Editing a minibinder against TsaE

The starting design was an 88-residue helical minibinder, modelled against the tRNA threonylcarbamoyladenosine biosynthesis protein TsaE from Pseudomonadota. All structures and binding effects here, however plausible, were computed rather than measured.

Target sequence: MKPLAEFLLPDEEAGRRFGARLGLCLRPGMTVLLQGPVGAGKSHLARAAIRALAGEAVDVPSPTFTLVQTYETPQGEVWHADLYRLGDAGEVAELGLADAMGRDILLIEWPDRLGDYTPTDAITVTLAYEGEGRRLAISGAAEGLLACLEGSA

Starting binder sequence: MKSVLESLLPGEGGVTEEDFKEEFRKFLEDFKNASLEEKKEQIRELQAFLERLFSGTKAERHVSFAATRALNEFFKKNPEVRKLFYSV

Predicted starting complex, target first:
Amino acid sequence: MKPLAEFLLPDEEAGRRFGARLGLCLRPGMTVLLQGPVGAGKSHLARAAIRALAGEAVDVPSPTFTLVQTYETPQGEVWHADLYRLGDAGEVAELGLADAMGRDILLIEWPDRLGDYTPTDAITVTLAYEGEGRRLAISGAAEGLLACLEGSA
Amino acid sequence: MKSVLESLLPGEGGVTEEDFKEEFRKFLEDFKNASLEEKKEQIRELQAFLERLFSGTKAERHVSFAATRALNEFFKKNPEVRKLFYSV
């Protein structure tokens, strides 16, 4: 899929600031698929986005053996999922993710594990290494998100 | 907490999300009265139990998802417990 936009994140602080901007542009019904290699900053980005939505004091640990953490925010529920340890796609329903899609805000790491549950209107955010920094690409059904991000620059 | 968690193992006539919500309520009552070191130990025991379910048999893993749903609701109401849970 060709990206709709690309951003250069020269360091961790740039990543945090971008994540915060991203979070402020998220709305109920948006499913964000976070792609990239281990260590690329997917969790860092998700944490910044959730803190922007829920409050900077909110502790946002990585979802571990629970696979999913949920947060109450002024924009409704936000789901932070890390599907690395997902056994099979059927577990997506057991975790409540399938019912949350289209209703709540979802930030999903390792989204290939979703299989057929992947929403057709998902937004894909791809992080890749770029020297000491990262390249962030946005694709999918992201027109509204990108309009918001451009307005906040 | 160990003896209570053992009653939630698979083979106990269908463990539900509501069963976990009740057990987490009981956990909180003991937790509030515990010293910091006792709180940390209670958290480690809970973590070990949840990991056992998640990493266990298919039946245990299925039960772990009910526990996860209940735990997420519990953490929303008790953010101080969530904070300690992920710091030990």

The binder sat on TsaE with its third, fourth and fifth helices. From helix 3, Gln47 and Leu50 rested against target Phe65, while Glu51, Phe54 and Ser55 gathered around target Arg85. Helix 4 ran from target Glu91, Glu94 and Leu95, which met the binder's own Phe65, to the strand carrying target Val68 through Glu72. Helix 5 reached that strand too, along with the loop holding target Pro61 and Phe65. Each trial was compared with the best design so far, called the reference, and edits always refer to the binder.

Trial 1. In p.Arg69Glu/p.Asn72Arg, the original arginine had hydrogen-bonded to the backbone of target Glu94, and the asparagine to that of target Val68 while leaning on target Gln69. Predicted affinity fell sharply. The variant could not be placed with confidence, so its contacts were unknown. Glutamate cannot donate the arginine's hydrogen bond and may have been repelled by the acidic patch, while arginine may have been too long to stand in for asparagine.

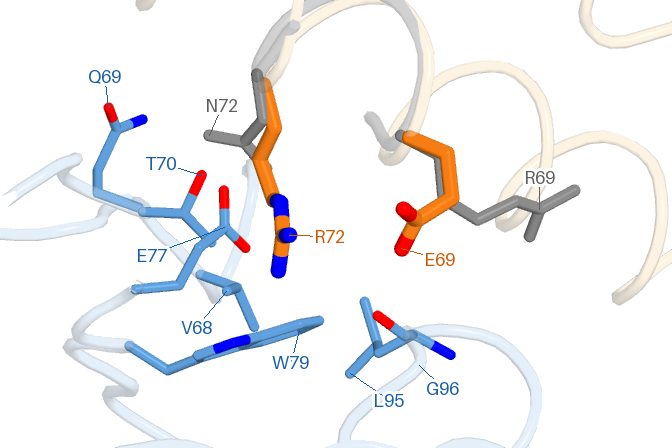
The p.Arg69Glu/p.Asn72Arg variant laid onto the earlier pose near target Val68, Gln69 and Leu95, with old side chains gray, new ones orange and target residues blue. Dashes in these pictures mark polar contacts in a single prediction; some don't hold up in repeat predictions, and the text doesn't count them.

Trial 2. The pair p.Phe65Asp/p.Glu73Asp replaced a ring lying against target Glu91, Glu94 and Leu95, and a glutamate close to the like charge of target Glu77. The variant was predicted to bind far more weakly, and no reliable arrangement emerged. Aspartate at 65 probably gave up nonpolar contact while bringing a negative charge toward the glutamates, though the edits were not tested apart.

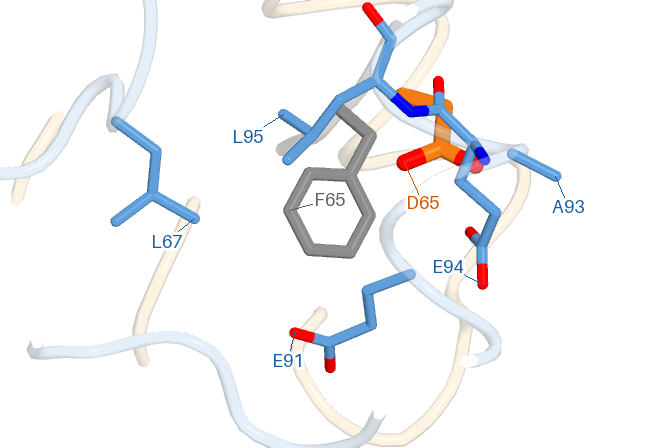
The p.Phe65Asp edit, with the variant laid onto the earlier pose, beside target Glu91, Glu94 and Leu95.

Trial 3. Before p.Phe54Ile/p.Tyr86Phe, binder Phe54 touched target Leu67 and Arg85, and binder Tyr86 lay against target Pro61 and Gln69, hydrogen-bonding to the latter. The modelled interface improved, and both edits entered the reference. Ile54 kept only the leucine contact, and Phe86 kept its packing without the hydrogen bond. Binder Arg82 traded its bond to the backbone of target Thr70 for bonds to target Tyr71 and the backbone of target Asp59. Since both edited positions lost contacts, the reason for the gain was unclear.

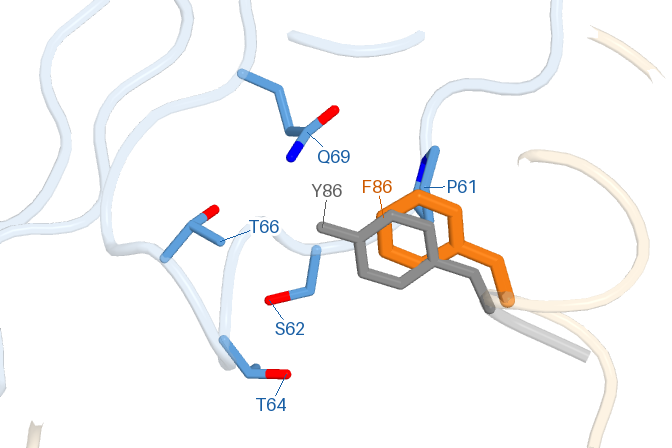
The p.Tyr86Phe edit beside target Pro61, Thr64 and Gln69.

Trial 4. With p.Arg69Asn/p.Phe75Asn, the binder exchanged the arginine bonded to the backbone of target Glu94 and a phenylalanine that grazed target Gln69. This was predicted to impair binding. Asn69 only brushed target Leu95, Asn75 made no lasting contact, and binder Asn72 lost a bond to the backbone of target Thr70. Asparagine was probably too short to do the arginine's job, and removing Phe75 may have loosened the binder's own packing.

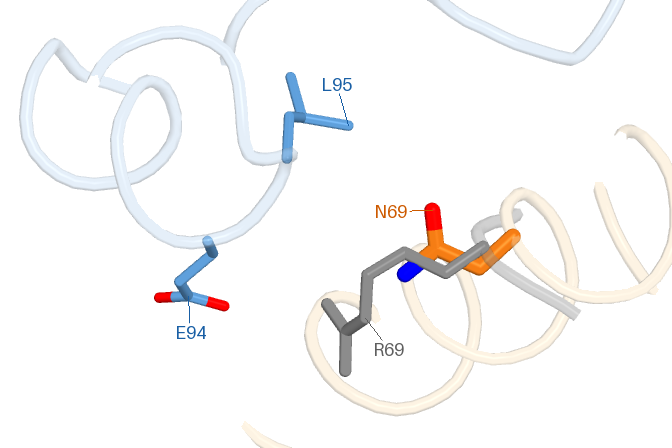
The p.Arg69Asn edit near target Glu94 and Leu95.

Trial 5. Next came p.Lys76Arg/p.Phe85Val. The lysine had formed a salt bridge with target Glu77, hydrogen-bonded to target Thr70 and touched target Glu72, while the phenylalanine met target Phe65. The modelled interface deteriorated severely, leaving no trustworthy placement. Arginine kept the charge but may have fitted poorly, and valine may have been too small to reach the target's ring.

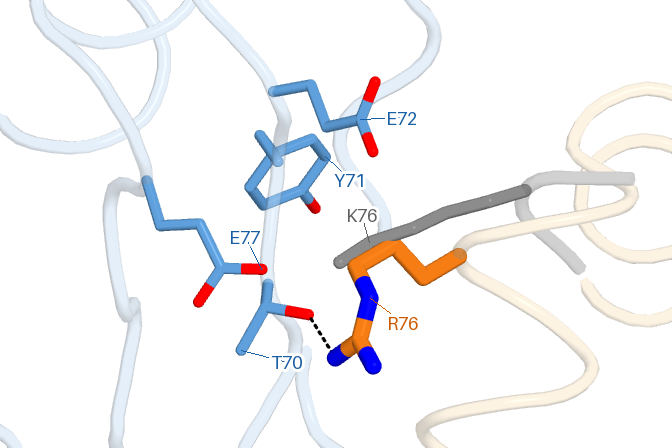
The p.Lys76Arg edit near target Thr70, Glu72 and Glu77.

Trial 6. The edits p.Gln47Arg/p.Arg52Tyr changed a glutamine resting on target Phe65 and an arginine with no regular target partner. A large drop in affinity was predicted. The complex was too uncertain for its contacts to explain why, although a new charge beside the target's ring was one possible cause.

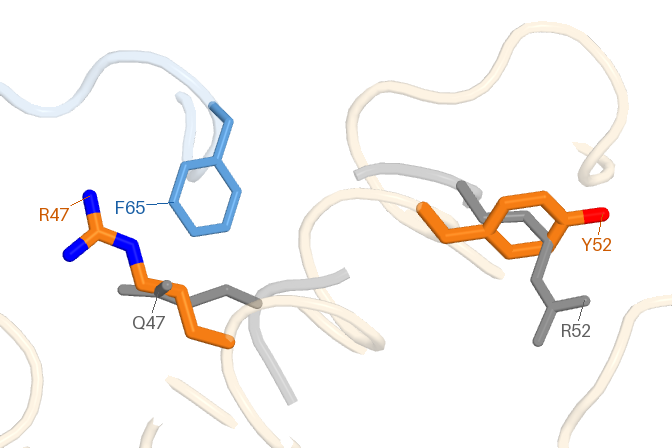
The p.Gln47Arg/p.Arg52Tyr edits with target Phe65.

Trial 7. In p.Glu51Lys/p.Phe86Met, the glutamate had been salt-bridged to target Arg85, and the ring had lain against target Pro61 and Gln69. The result was predicted to bind more weakly. Lys51 met target Phe65 instead, while Met86 left target Gln69 and settled along target Asp59, Val60 and Pro61. Turning an attraction to the arginine into a likely repulsion could account for the loss, though the missing ring may have contributed.

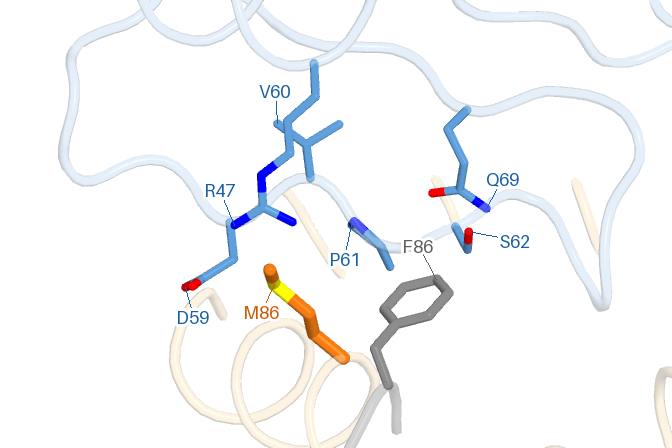
The p.Phe86Met edit near target Asp59, Val60, Pro61 and Gln69.

Trial 8. Neither residue replaced in p.Met1Ser/p.Ala66Met had a persistent contact with the target. Predicted affinity rose, and both edits were carried forward. The new side chains also stayed clear of TsaE, but binder Arg82 left the backbone of target Asp59, gaining contact with target Pro61 and hydrogen bonds to target Gln69 and the backbone of target Thr70. Any benefit was presumably indirect, and could not be assigned to either edit.

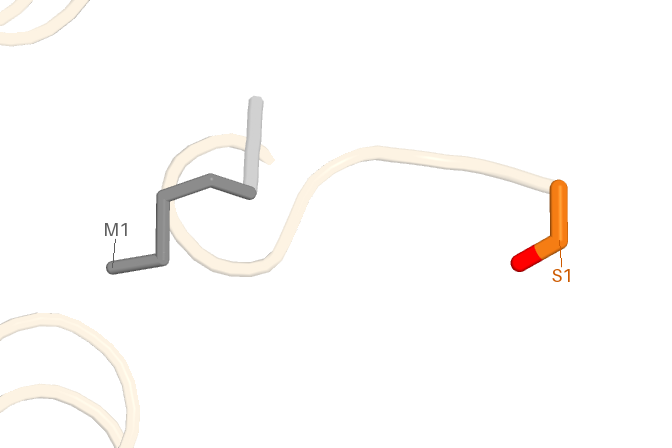
The p.Met1Ser edit, with the old binder laid onto the new pose and no target residue close enough to draw.

Trial 9. The pair p.Ile54Leu/p.Phe86Tyr revisited an isoleucine touching target Leu67 and a ring touching target Pro61 and Gln69. This variant was predicted to bind more tightly and became the reference. Leu54 reached both target Leu67 and Arg85. The restored Tyr86 hydrogen-bonded to target Gln69 again, and now also lay against target Thr64 and bonded to its backbone. Leucine's shape and tyrosine's hydroxyl were both plausible contributors.

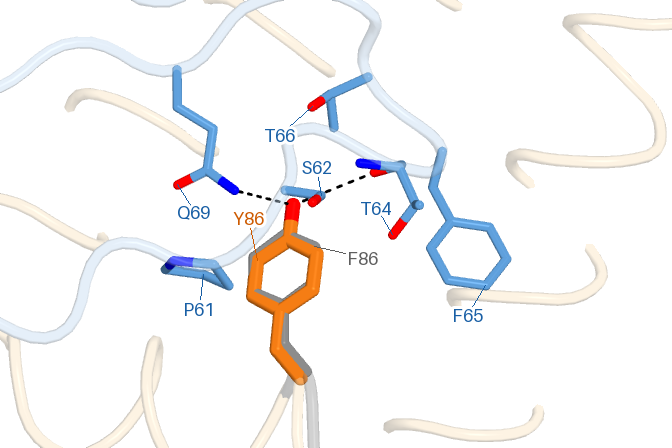
The p.Phe86Tyr edit beside target Pro61, Thr64 and Gln69.

Trial 10. With p.Phe74Tyr/p.Tyr86Phe, a hydroxyl was added to a ring that had no stable target contact and removed from the one bonded to target Thr64 and Gln69. Predicted affinity was essentially unchanged, so the reference stayed. Phe86 lost the hydrogen bonds and the threonine contact, Tyr74 found no partner, and binder Leu54 gained contact with target Phe65. The hydroxyl at 86 therefore seemed dispensable here, unless something else compensated.

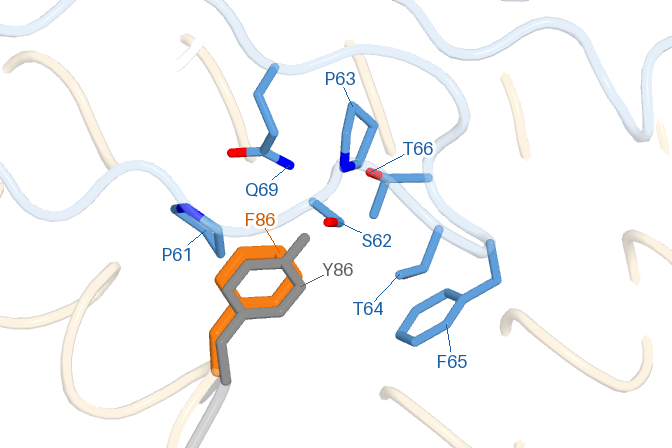
The p.Tyr86Phe edit near target Pro61, Thr64, Phe65 and Gln69.

Trial 11. The edits p.Glu22Lys/p.Glu60Gln removed glutamates from helices 2 and 4, neither of which engaged the target. The modelled interface held about level, and the edits were not kept. Their replacements made no lasting contacts either, suggesting that charge at these positions mattered little.

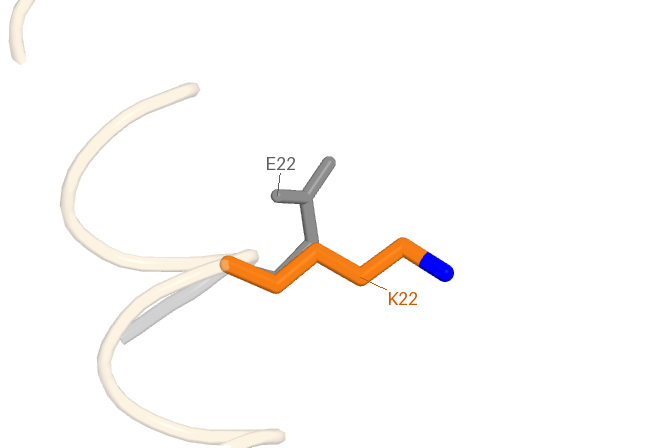
The p.Glu22Lys edit, with no target residue near enough to be shown.

Trial 12. In p.Pro10Ser/p.Tyr86Phe, the proline sat in a loop off the interface, and the tyrosine touched target Pro61, Thr64 and Gln69. Weaker binding was predicted. Phe86 shed the same contacts as in trial 10, but this time binder Thr68 also lost its bond to the backbone of target Thr66, and binder Arg82 and Lys83 let go of target Pro61 and Asp59, respectively. The effect of removing the hydroxyl apparently depended on context, or losing the proline was itself costly.

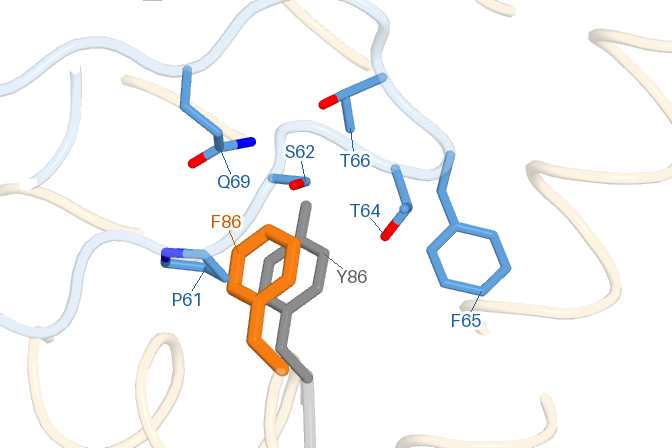
The p.Tyr86Phe edit with target Pro61, Thr64, Thr66 and Gln69.

Trial 13. The residues changed by p.Leu71Phe/p.Phe75Ile had only skimmed target Thr66 and Gln69, respectively. The modelled interface deteriorated. Phe71 pressed against target Thr66, but binder Thr68 lost both its packing and its hydrogen bond there, and Ile75 had no consistent contact. The larger ring may have displaced a more useful neighbor, or helix 4 may have needed Phe75 for support.

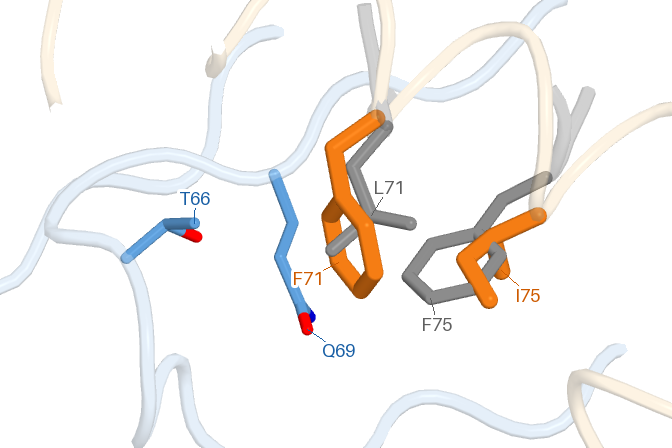
The p.Leu71Phe/p.Phe75Ile edits near target Thr66 and Gln69.

Trial 14. Before p.Lys83Leu/p.Phe85Glu, the lysine lay against target Asp59 and the phenylalanine against target Phe65. The pair was predicted to impair binding greatly. Both new residues kept those partners, but with less suitable chemistry: leucine offered the aspartate no opposite charge, and glutamate put a charge against an aromatic ring. These mismatches were the likely cause. Binder Tyr86 also moved from target Thr64 toward target Asp59 and Val60, and binder Thr68 lost its hydrogen bond.

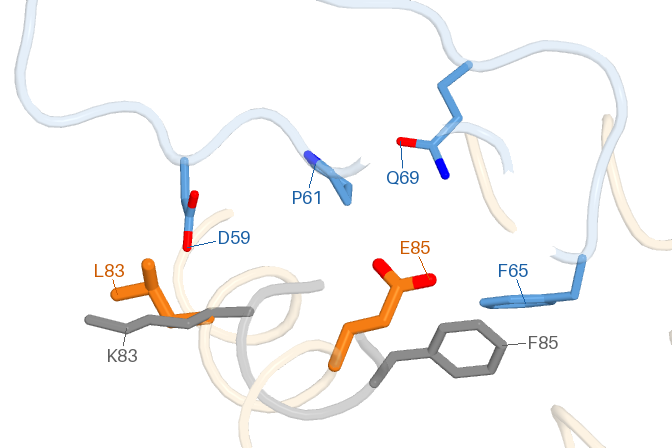
The p.Lys83Leu/p.Phe85Glu edits near target Asp59 and Phe65.

Trial 15. The pair p.Ser55Tyr/p.Phe75Gln replaced a serine hydrogen-bonded to target Arg85 and the ring at the edge of target Gln69. Predicted affinity fell steeply. Tyr55 kept the bond and added packing against the arginine, and Gln75 still grazed its partner, but binder Thr68 and Tyr86 lost their bonds to the target backbone. Tyrosine's bulk may have shifted the binder, or a polar residue at 75 may have unsettled its fold.

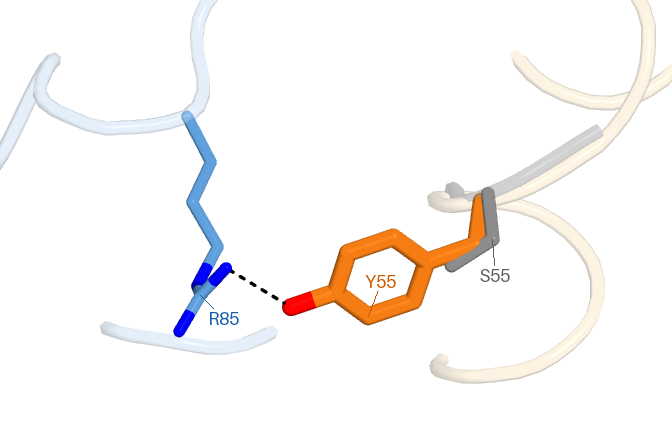
The p.Ser55Tyr edit beside target Arg85.

Trial 16. In p.Gln47Leu/p.Lys83Arg, the old residues had touched target Phe65 and Asp59, respectively. The variant was predicted to bind more weakly. Both contacts survived, but binder Phe85 lost target Phe65, and binder Tyr86 moved onto that ring and away from target Thr64. Although each edit looked chemically reasonable, together they seemed to disturb how helix 5 was seated.

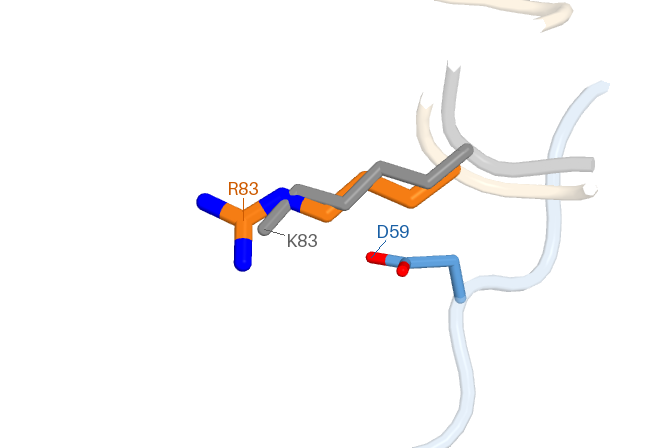
The p.Lys83Arg edit beside target Asp59.

The best design overall came from trial 9 and differed from the start by p.Met1Ser/p.Phe54Leu/p.Ala66Met. It was predicted to bind far more tightly than the starting design, with a confidently modelled interface.

Final binder sequence: SKSVLESLLPGEGGVTEEDFKEEFRKFLEDFKNASLEEKKEQIRELQAFLERLLSGTKAERHVSFMATRALNEFFKKNPEVRKLFYSV

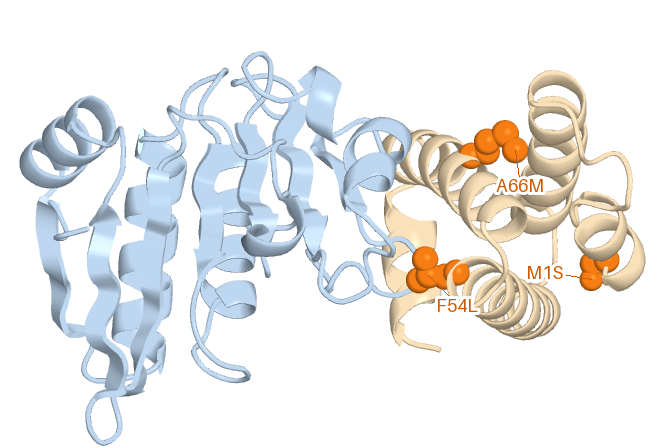
The whole final complex, with the target pale blue, the binder pale orange and side chains that differ from the start shown as orange spheres.

Because edits always came in pairs, the preferences at single positions remained inferences. The predictions favored nonpolar contact at the core: binder Phe65 against target Glu91, Glu94 and Leu95, binder Leu50 and Phe85 with Gln47 around target Phe65, and binder Leu54 against target Leu67 and Arg85. At binder position 86 they favored an aromatic ring on target Pro61 and Gln69, with tyrosine matching or beating phenylalanine in the later trials.

Around that core, they favored complementary polar groups. Binder Glu51 and the small Ser55 met target Arg85, while binder Arg61, His62, Lys76 and Lys83 faced target Glu91, Glu94, Glu77 and Asp59, respectively. Binder Thr68, Asn72 and Arg82 hydrogen-bonded to the target backbone between Thr66 and Thr70.

The predictions argued against acidic residues at binder positions 65, 69 and 85, a positive charge at 47 or 51, and extra bulk at 55 or 71. Every variant that replaced binder Arg69 or Phe75 fared worse, although neither was a firm contact in the final model. Even exchanging lysine for arginine at 76 or 83 accompanied predicted losses, and an added contact was no help when neighboring residues lost their hold on the target backbone.